The binder covers a surface where a loop of the target meets its helices, with exposed backbone groups, nonpolar patches and several arginines. The target is an RNA methyltransferase from a Myxococcales bacterium, and the design is an 83-residue minibinder.

Target sequence: MSIFLALLHHPVLTRHGDVGSTAVTNVDMHDISRAGRTYGVQRFFIVTPIQLQQELCERVVRHWTEGRGQRNHNRAQAFALIELANTLQDAVDRVTAISGKKPLVVVTGARFGEGDTPFSKMRELIKEDAQPVLLLLGTGWGLAPEVVDVADYQLPAIIGPEGPDGYNHLSVRSAAAILMDRLLGSERGTS

Starting binder: RNWFLFLLKFFLKFLNNGLNDEEFDALFSFYDFVTEYIEDEDDFDFEGFTRESLIEFMKDNGFSPESAKIMLKLYKKFLEAVQ

Folding the sequences together gives this model.
């Protein structure tokens, strides 16, 4: 299965509705890469145009893959998935180079309700493996409209039992794990 | 001041000293804590960013006494650098 992740720190919405950037967090690098390695993701792109942020993230990656931390084999395997990218287009181009085909760009977002594609349909597309899939995750207040506009598919929001107007504030790393399980996990125990 | 770039420059200063895994984790746990107080690239929540807030963060996440000492030293150094 040719499945890829991108965590977008830019372009994302701020709380004020403007387009901006967010900081990459260490906990997201750890948790999302571990989930990605668990579910068979080929690369986990961290997308930010901020060069100092890329330098800091690359140093974190090197600590766990090459430095003193590499003896922690589980972390090393997870962090090996991480690749920094300047822009979404650069991540798309990397997927195309790795896979030989342009990816299907798939978005999620808490604000998008039912989306246009149910999880079961996307699961089928991934299993067919006719084209690589690049799943986009947004930080901040969500993916900027320009990102959503270029997506091929929009998945349903992950909404808790209190509904979208209740407590519904998953961290991006939690949303990533839930998404990966719905799309890639075994159906063991699900009926 | 661009607080996002300031934070990145501050943390890059500490990354060249052969940190062991616990020291590295403490450094980047503090980095994560600081990022919670960046409202915009040029807007930092100094009212919320306190020693008491850091202590609460450390308790909620169950850090070792050694990691807590590292993070409290970093907090002090960060405030000195802000001046």
């Amino acid at each position: 299965m040719s499945i890829f992740l991108a965590l977008l720190h830019h372009p994302v919405l701020t709380r004020h509705g403007d387009v901006g950037s967010t900081a990459v967090t260490n906990v997201d690098m750890h948790d999302i890469s571990r989930a990605g390695r668990t579910y068979g993701v080929q690369r986990f792109f961290i997308v930010t145009p901020i060069q100092l942020q890329q330098e800091l993230c690359e140093r974190v990656v090197r600590h766990w893959t090459e430095g003193r931390g590499q003896r922690n084999h589980n972390r090393a395997q997870a962090f090996a998935l991480i690749e920094l990218a300047n822009t979404l287009q650069d991540a798309v181009d990397r997927v195309t180079a790795i896979s030989g085909k342009k990816p299907l760009v798939v978005v999620t977002g808490a604000r998008f309700g039912e989306g246009d594609t149910p999880f079961s349909k996307m699961r089928e597309l991934i299993k067919e493996d006719a084209q690589p899939v690049l799943l986009l995750l947004g930080t901040g207040w969500g993916l900027a409209p320009e990102v959503v506009d270029v997506a091929d598919y929009q998945l349903p929001a992950i909404i808790g039992p209190e509904g979208p107007d209740g407590y519904n504030h998953l961290s991006v790393r939690s949303a990533a794990a839930i998404l990966m399980d719905r799309l890639l996990g075994s159906e063991r125990g699900t009926s | 001041r661009n607080w996002f770039l300031f934070l990145l420059k501050f943390f890059l200063k500490f990354l060249n000293n052969g940190l062991n895994d616990e020291e590295f984790d403490a450094l980047f746990s503090f980095y994560d804590f600081v990022t919670e107080y960046i409202e915009d690239e040029d807007d930092f929540d100094f009212e919320g960013f306190t020693r008491e807030s850091l202590i609460e963060f450390m308790k909620d996440n169950g850090f070792s006494p050694e990691s807590a000492k590292i993070m409290l030293k970093l907090y002090k150094k960060f405030l000195e650098a802000v001046q």

All structures here are computed, and each change in binding is a model's judgment of the interface rather than a measurement.

Do F4L and L8F, in the binder's first helix, raise, lower or preserve predicted binding? They raise it, and this candidate becomes the current lead. Phe4 lay against the target's Thr22, Ala23, Ile50 and Gln53, while the smaller Leu4 follows Ser21, Thr22 and Ala23. Phe8 keeps the old leucine's contacts with Leu52 and Gln53 and adds Ala23 and Ile50. The binder's Glu41 also gains a hydrogen bond to Ser21. The ring may fit this largely nonpolar patch better from position 8, though neither edit is tested alone.

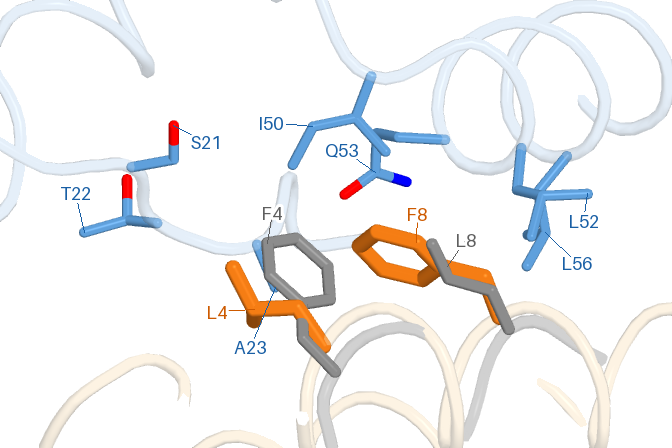
F4L and L8F near target Ala23, Ile50 and Leu52, with old side chains gray, new ones orange and target residues blue. Dashes in these pictures mark polar contacts in a single prediction; the text follows the consensus of the predictions, so the two can differ.

With Y31H and D32V in the second helix, does modelled affinity rise or fall? It falls steeply. In the current lead, Tyr31 hydrogen-bonds to the target's Gln53 and Val24 backbone, and Asp32 to the backbone of Asn26 and Val27. Histidine is shorter than tyrosine and valine has no polar side chain, so both anchors may fail, but the model cannot place this candidate reliably.

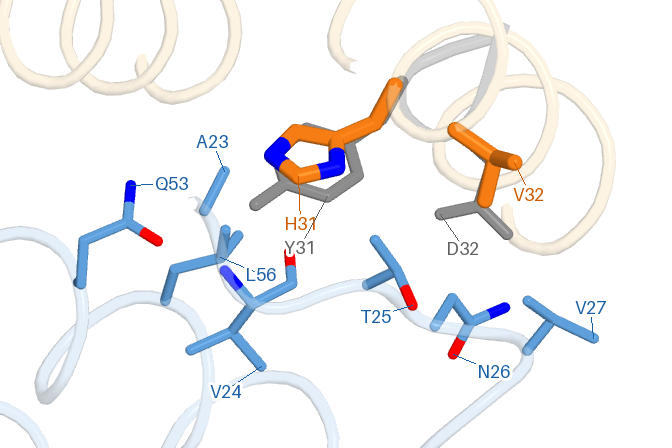
Y31H and D32V beside target Val24, Asn26, Val27 and Gln53.

Will L7M, D21L, D25E and Y31F let the binder engage more strongly? No, far less strongly, by prediction. Phe31 still touches the target's Leu56 but, lacking a hydroxyl, loses both hydrogen bonds. Leu21 gives up the aspartate's bond to His63, and Met7 stays peripheral. Glu25 gains a salt bridge to Arg75, which apparently cannot offset the losses.

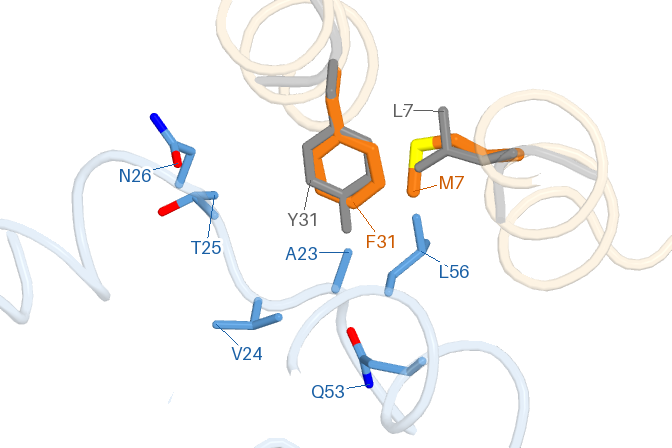
Y31F and L7M near target Ala23, Val24, Gln53 and Leu56.

Keep or toss N17Y, D21Y, D32M and T35Y? Toss them, as computed binding is much worse. No dependable pose emerges. Plausibly, Met32 cannot replace the aspartate's hydrogen bonds, and a tyrosine crowds the spot where Thr35 met the target's Ala23.

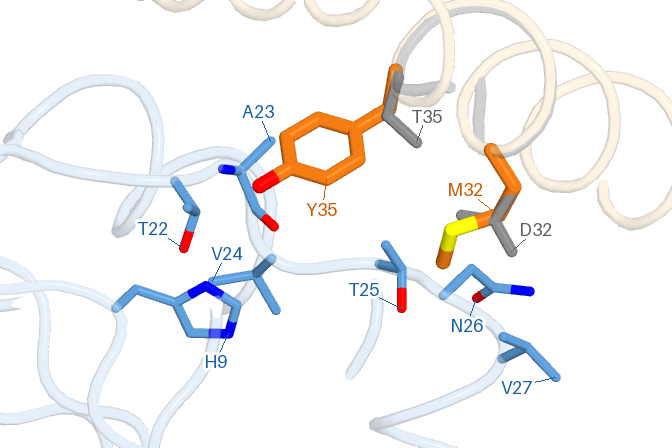
D32M and T35Y, laid onto the earlier design's pose, near target Ala23, Asn26 and Val27.

Do N20W and D32T weaken or strengthen the expected grip? They weaken it greatly. Trp20, in a binder loop, gains contact with the target's Arg68, but Thr32 only grazes Thr25, Asn26 and Val27. A hydroxyl seems a poor substitute for a carboxylate, which can accept hydrogen bonds from neighboring backbone amides.

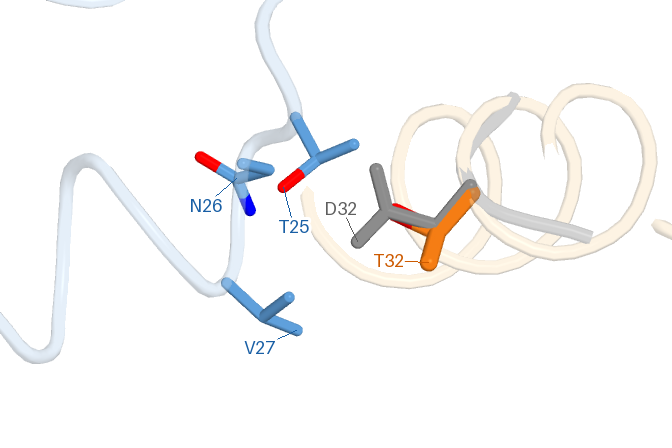
D32T beside target Thr25, Asn26 and Val27.

Do F8G, L19E, F28P and E39F hurt predicted binding? Yes, they hurt it. Gly8 gives up the ring's packing, and Glu19 makes no lasting contact. Pro28, an awkward residue for a helix, gains a backbone hydrogen bond to the target's Asn26 but leaves Leu56 and Val60. Phe39 forfeits the salt bridge to Arg15. Any of these losses could contribute.

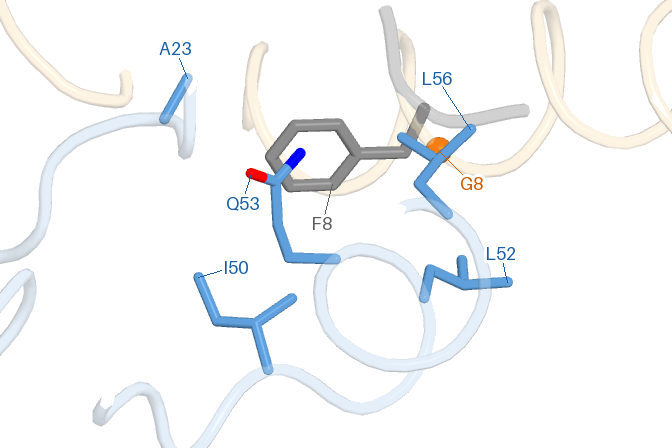
F8G near target Ala23, Ile50, Leu52 and Gln53.

Which way do L15H and E41K move computed binding? Sharply down, with no trustworthy pose. Leu15 rested against the target's Arg59, and Glu41 hydrogen-bonded to Ser21. A polar ring may suit the arginine's hydrocarbon stem less well, and lysine reverses the charge at position 41.

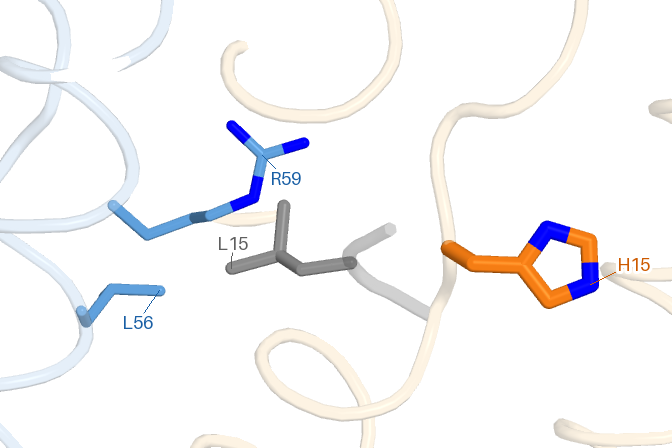
L15H beside target Leu56 and Arg59.

Does a candidate with L4A and D40S gain or lose predicted affinity? It loses a great deal, and its placement is uncertain. Alanine is probably too short to cover the target's Ser21, Thr22 and Ala23 as Leu4 does. Asp40 made only glancing contact, but serine removes a negative charge near Arg15.

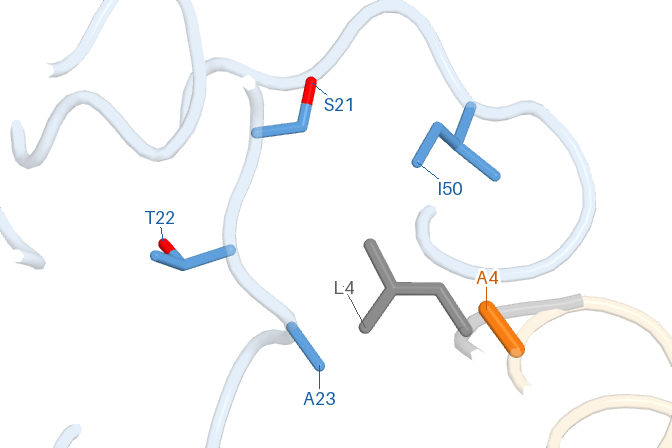
L4A near target Ser21, Thr22, Ala23 and Ile50.

Will L5F, N17D, L19I and D32E tighten the modelled interaction? No, it becomes much weaker. Phe5 gains the target's Ile50, positions 17 and 19 stay marginal, and Glu32 retains the backbone hydrogen bonds. However, the binder's Tyr31 loses its bond to Gln53, Thr35 leaves Ala23, and Lys9 leaves Leu52. The longer glutamate may displace its helix, though the contacts do not settle the cause.

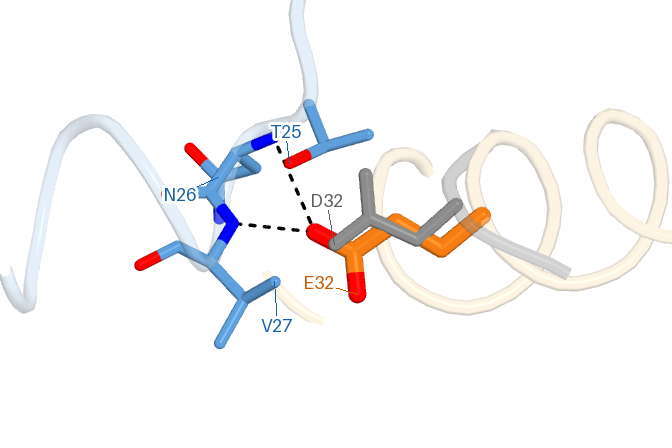
D32E beside target Thr25, Asn26 and Val27.

Are L4I and Y31F worth keeping? No, predicted binding worsens greatly. Ile4 touches the same target residues as Leu4, although the binder's Phe8 slips off Ile50. Phe31 again loses the hydrogen bonds to Val24 and Gln53, which points toward the missing hydroxyl without isolating it.

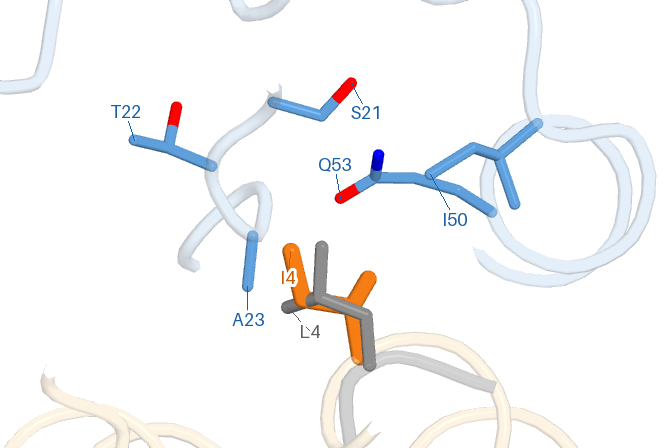
L4I near target Ser21, Thr22, Ala23 and Ile50.

Is the computed grip firmer or looser with L4Y, L5M, K9H and L12M? It is looser. Tyr4 reaches the target's Ile50 and Gln53, while the binder's Phe8 loses both, along with Ala23, suggesting that the rings compete for one patch. Met5 picks up Leu52 as His9 lets it go, and Met12 keeps only Arg59, leaving Leu52, Glu55 and Leu56.

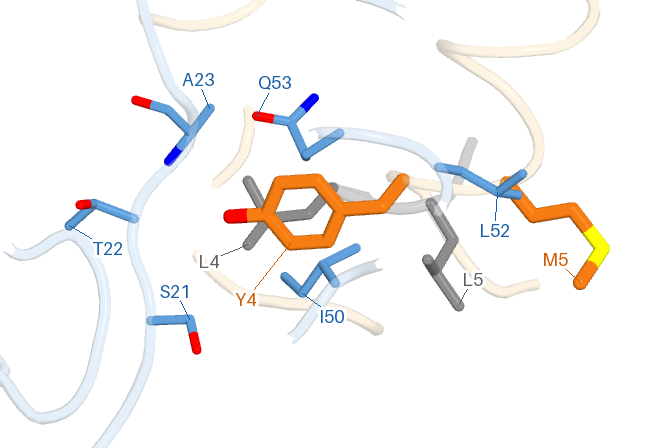
L4Y and L5M near target Thr22, Ile50, Leu52 and Gln53.

Do L5P and E39Y harm the expected binding? Yes, severely, and the model finds no convincing arrangement. Leu5 hardly met the target, but proline could distort the first helix. Tyr39 lacks the charge that paired Glu39 with the target's Arg15.

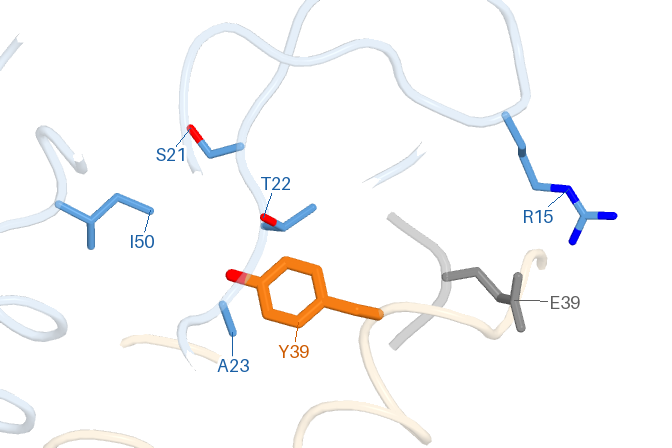
E39Y near target Arg15, Ser21 and Thr22.

Do L5E, F24Y, F28M and I70L raise or lower predicted binding? They raise it, and all four pass into the current lead. Glu5 now packs against the target's Leu52. Tyr24 keeps His63 and Trp64 but leaves Val60, while Met28 keeps Asn26 and Val60 but leaves Leu56. Leu70 stays off the interface. Elsewhere, the binder's Leu15 gains Leu56, Tyr31 gains Thr25 and Asp40 gains Thr14, although Asp21 leaves His63 and Trp64. Flexible methionine may let the helices settle better, but no single edit can be credited.

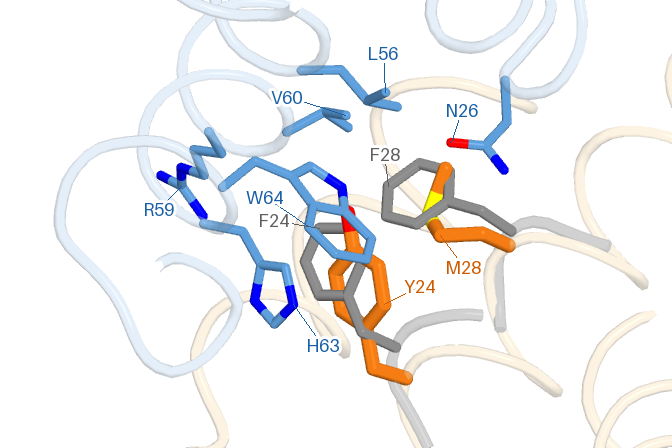
F24Y and F28M near target Asn26, Val60, His63 and Trp64.

Is modelled affinity gained or lost with D32V and D40S? Much of it is lost. Val32 cannot make the aspartate's hydrogen bonds to the target backbone, and Ser40 drops away from Thr14. The binder's Asp43 also loses a salt bridge to Arg15, so attachment along this target loop appears to loosen in several places.

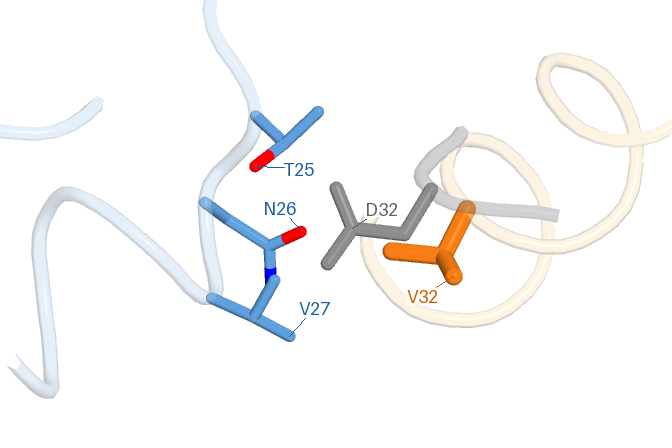
D32V beside target Thr25, Asn26 and Val27.

Will L4H, L15N, D40E and E41L make the binder hold more strongly? No, the predicted hold is weaker. His4 leaves the target's Ser21, Thr22 and Ala23. Asn15 gains a backbone hydrogen bond to Arg59 but loses Leu56. Glu40 keeps Thr14, whereas Leu41 gives up the bond to Ser21. Reduced nonpolar packing and that lost bond probably outweigh the gain.

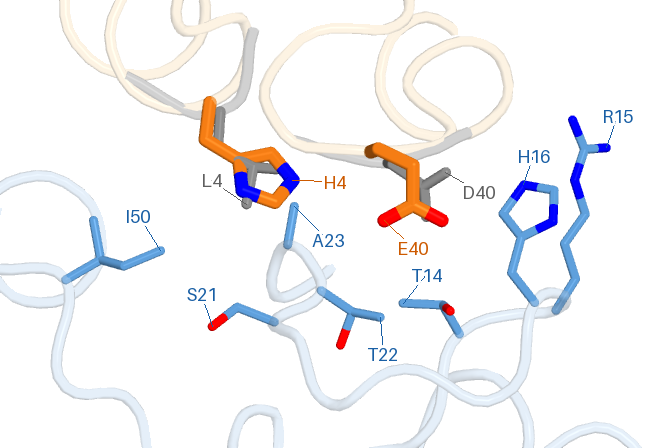
L4H and D40E near target Thr14, Ser21, Thr22 and Ala23.

The best design overall carries F4L, L5E, L8F, F24Y, F28M and I70L, and the model is confident in its interface.

Final binder: RNWLEFLFKFFLKFLNNGLNDEEYDALMSFYDFVTEYIEDEDDFDFEGFTRESLIEFMKDNGFSPESAKLMLKLYKKFLEAVQ

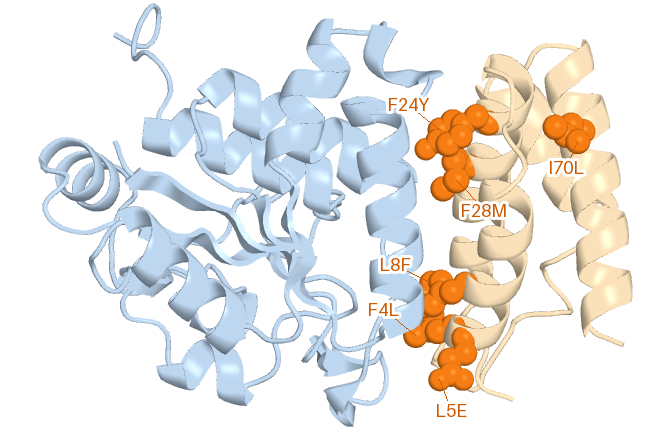
The final complex, with the target pale blue, the binder pale orange and side chains that differ from the start as orange spheres.

Because edits always come in groups, the lessons for each position are inferences. The predictions most consistently favor keeping the binder's Tyr31 and Asp32: a ring with a hydroxyl for the target's Val24 backbone and Gln53, and a short carboxylate for the backbone of Asn26 and Val27. Every candidate altering either fares far worse.

Around these anchors, they favor Leu4 beside Phe8 over the target's Ala23 and Ile50, leucines at 12 and 15 against Leu56, Met28 against Val60, and Tyr24 against His63 and Trp64. At the edges they favor acidic side chains, with Asp21 pairing with Arg68 and Arg71, Glu39 and Asp43 with Arg15, and Glu41 bonding to Ser21. They disfavor a second ring at position 4, shrinking positions 4 or 8, polar replacements for Leu15, prolines within the helices, and removing negative charge near the target's Arg15.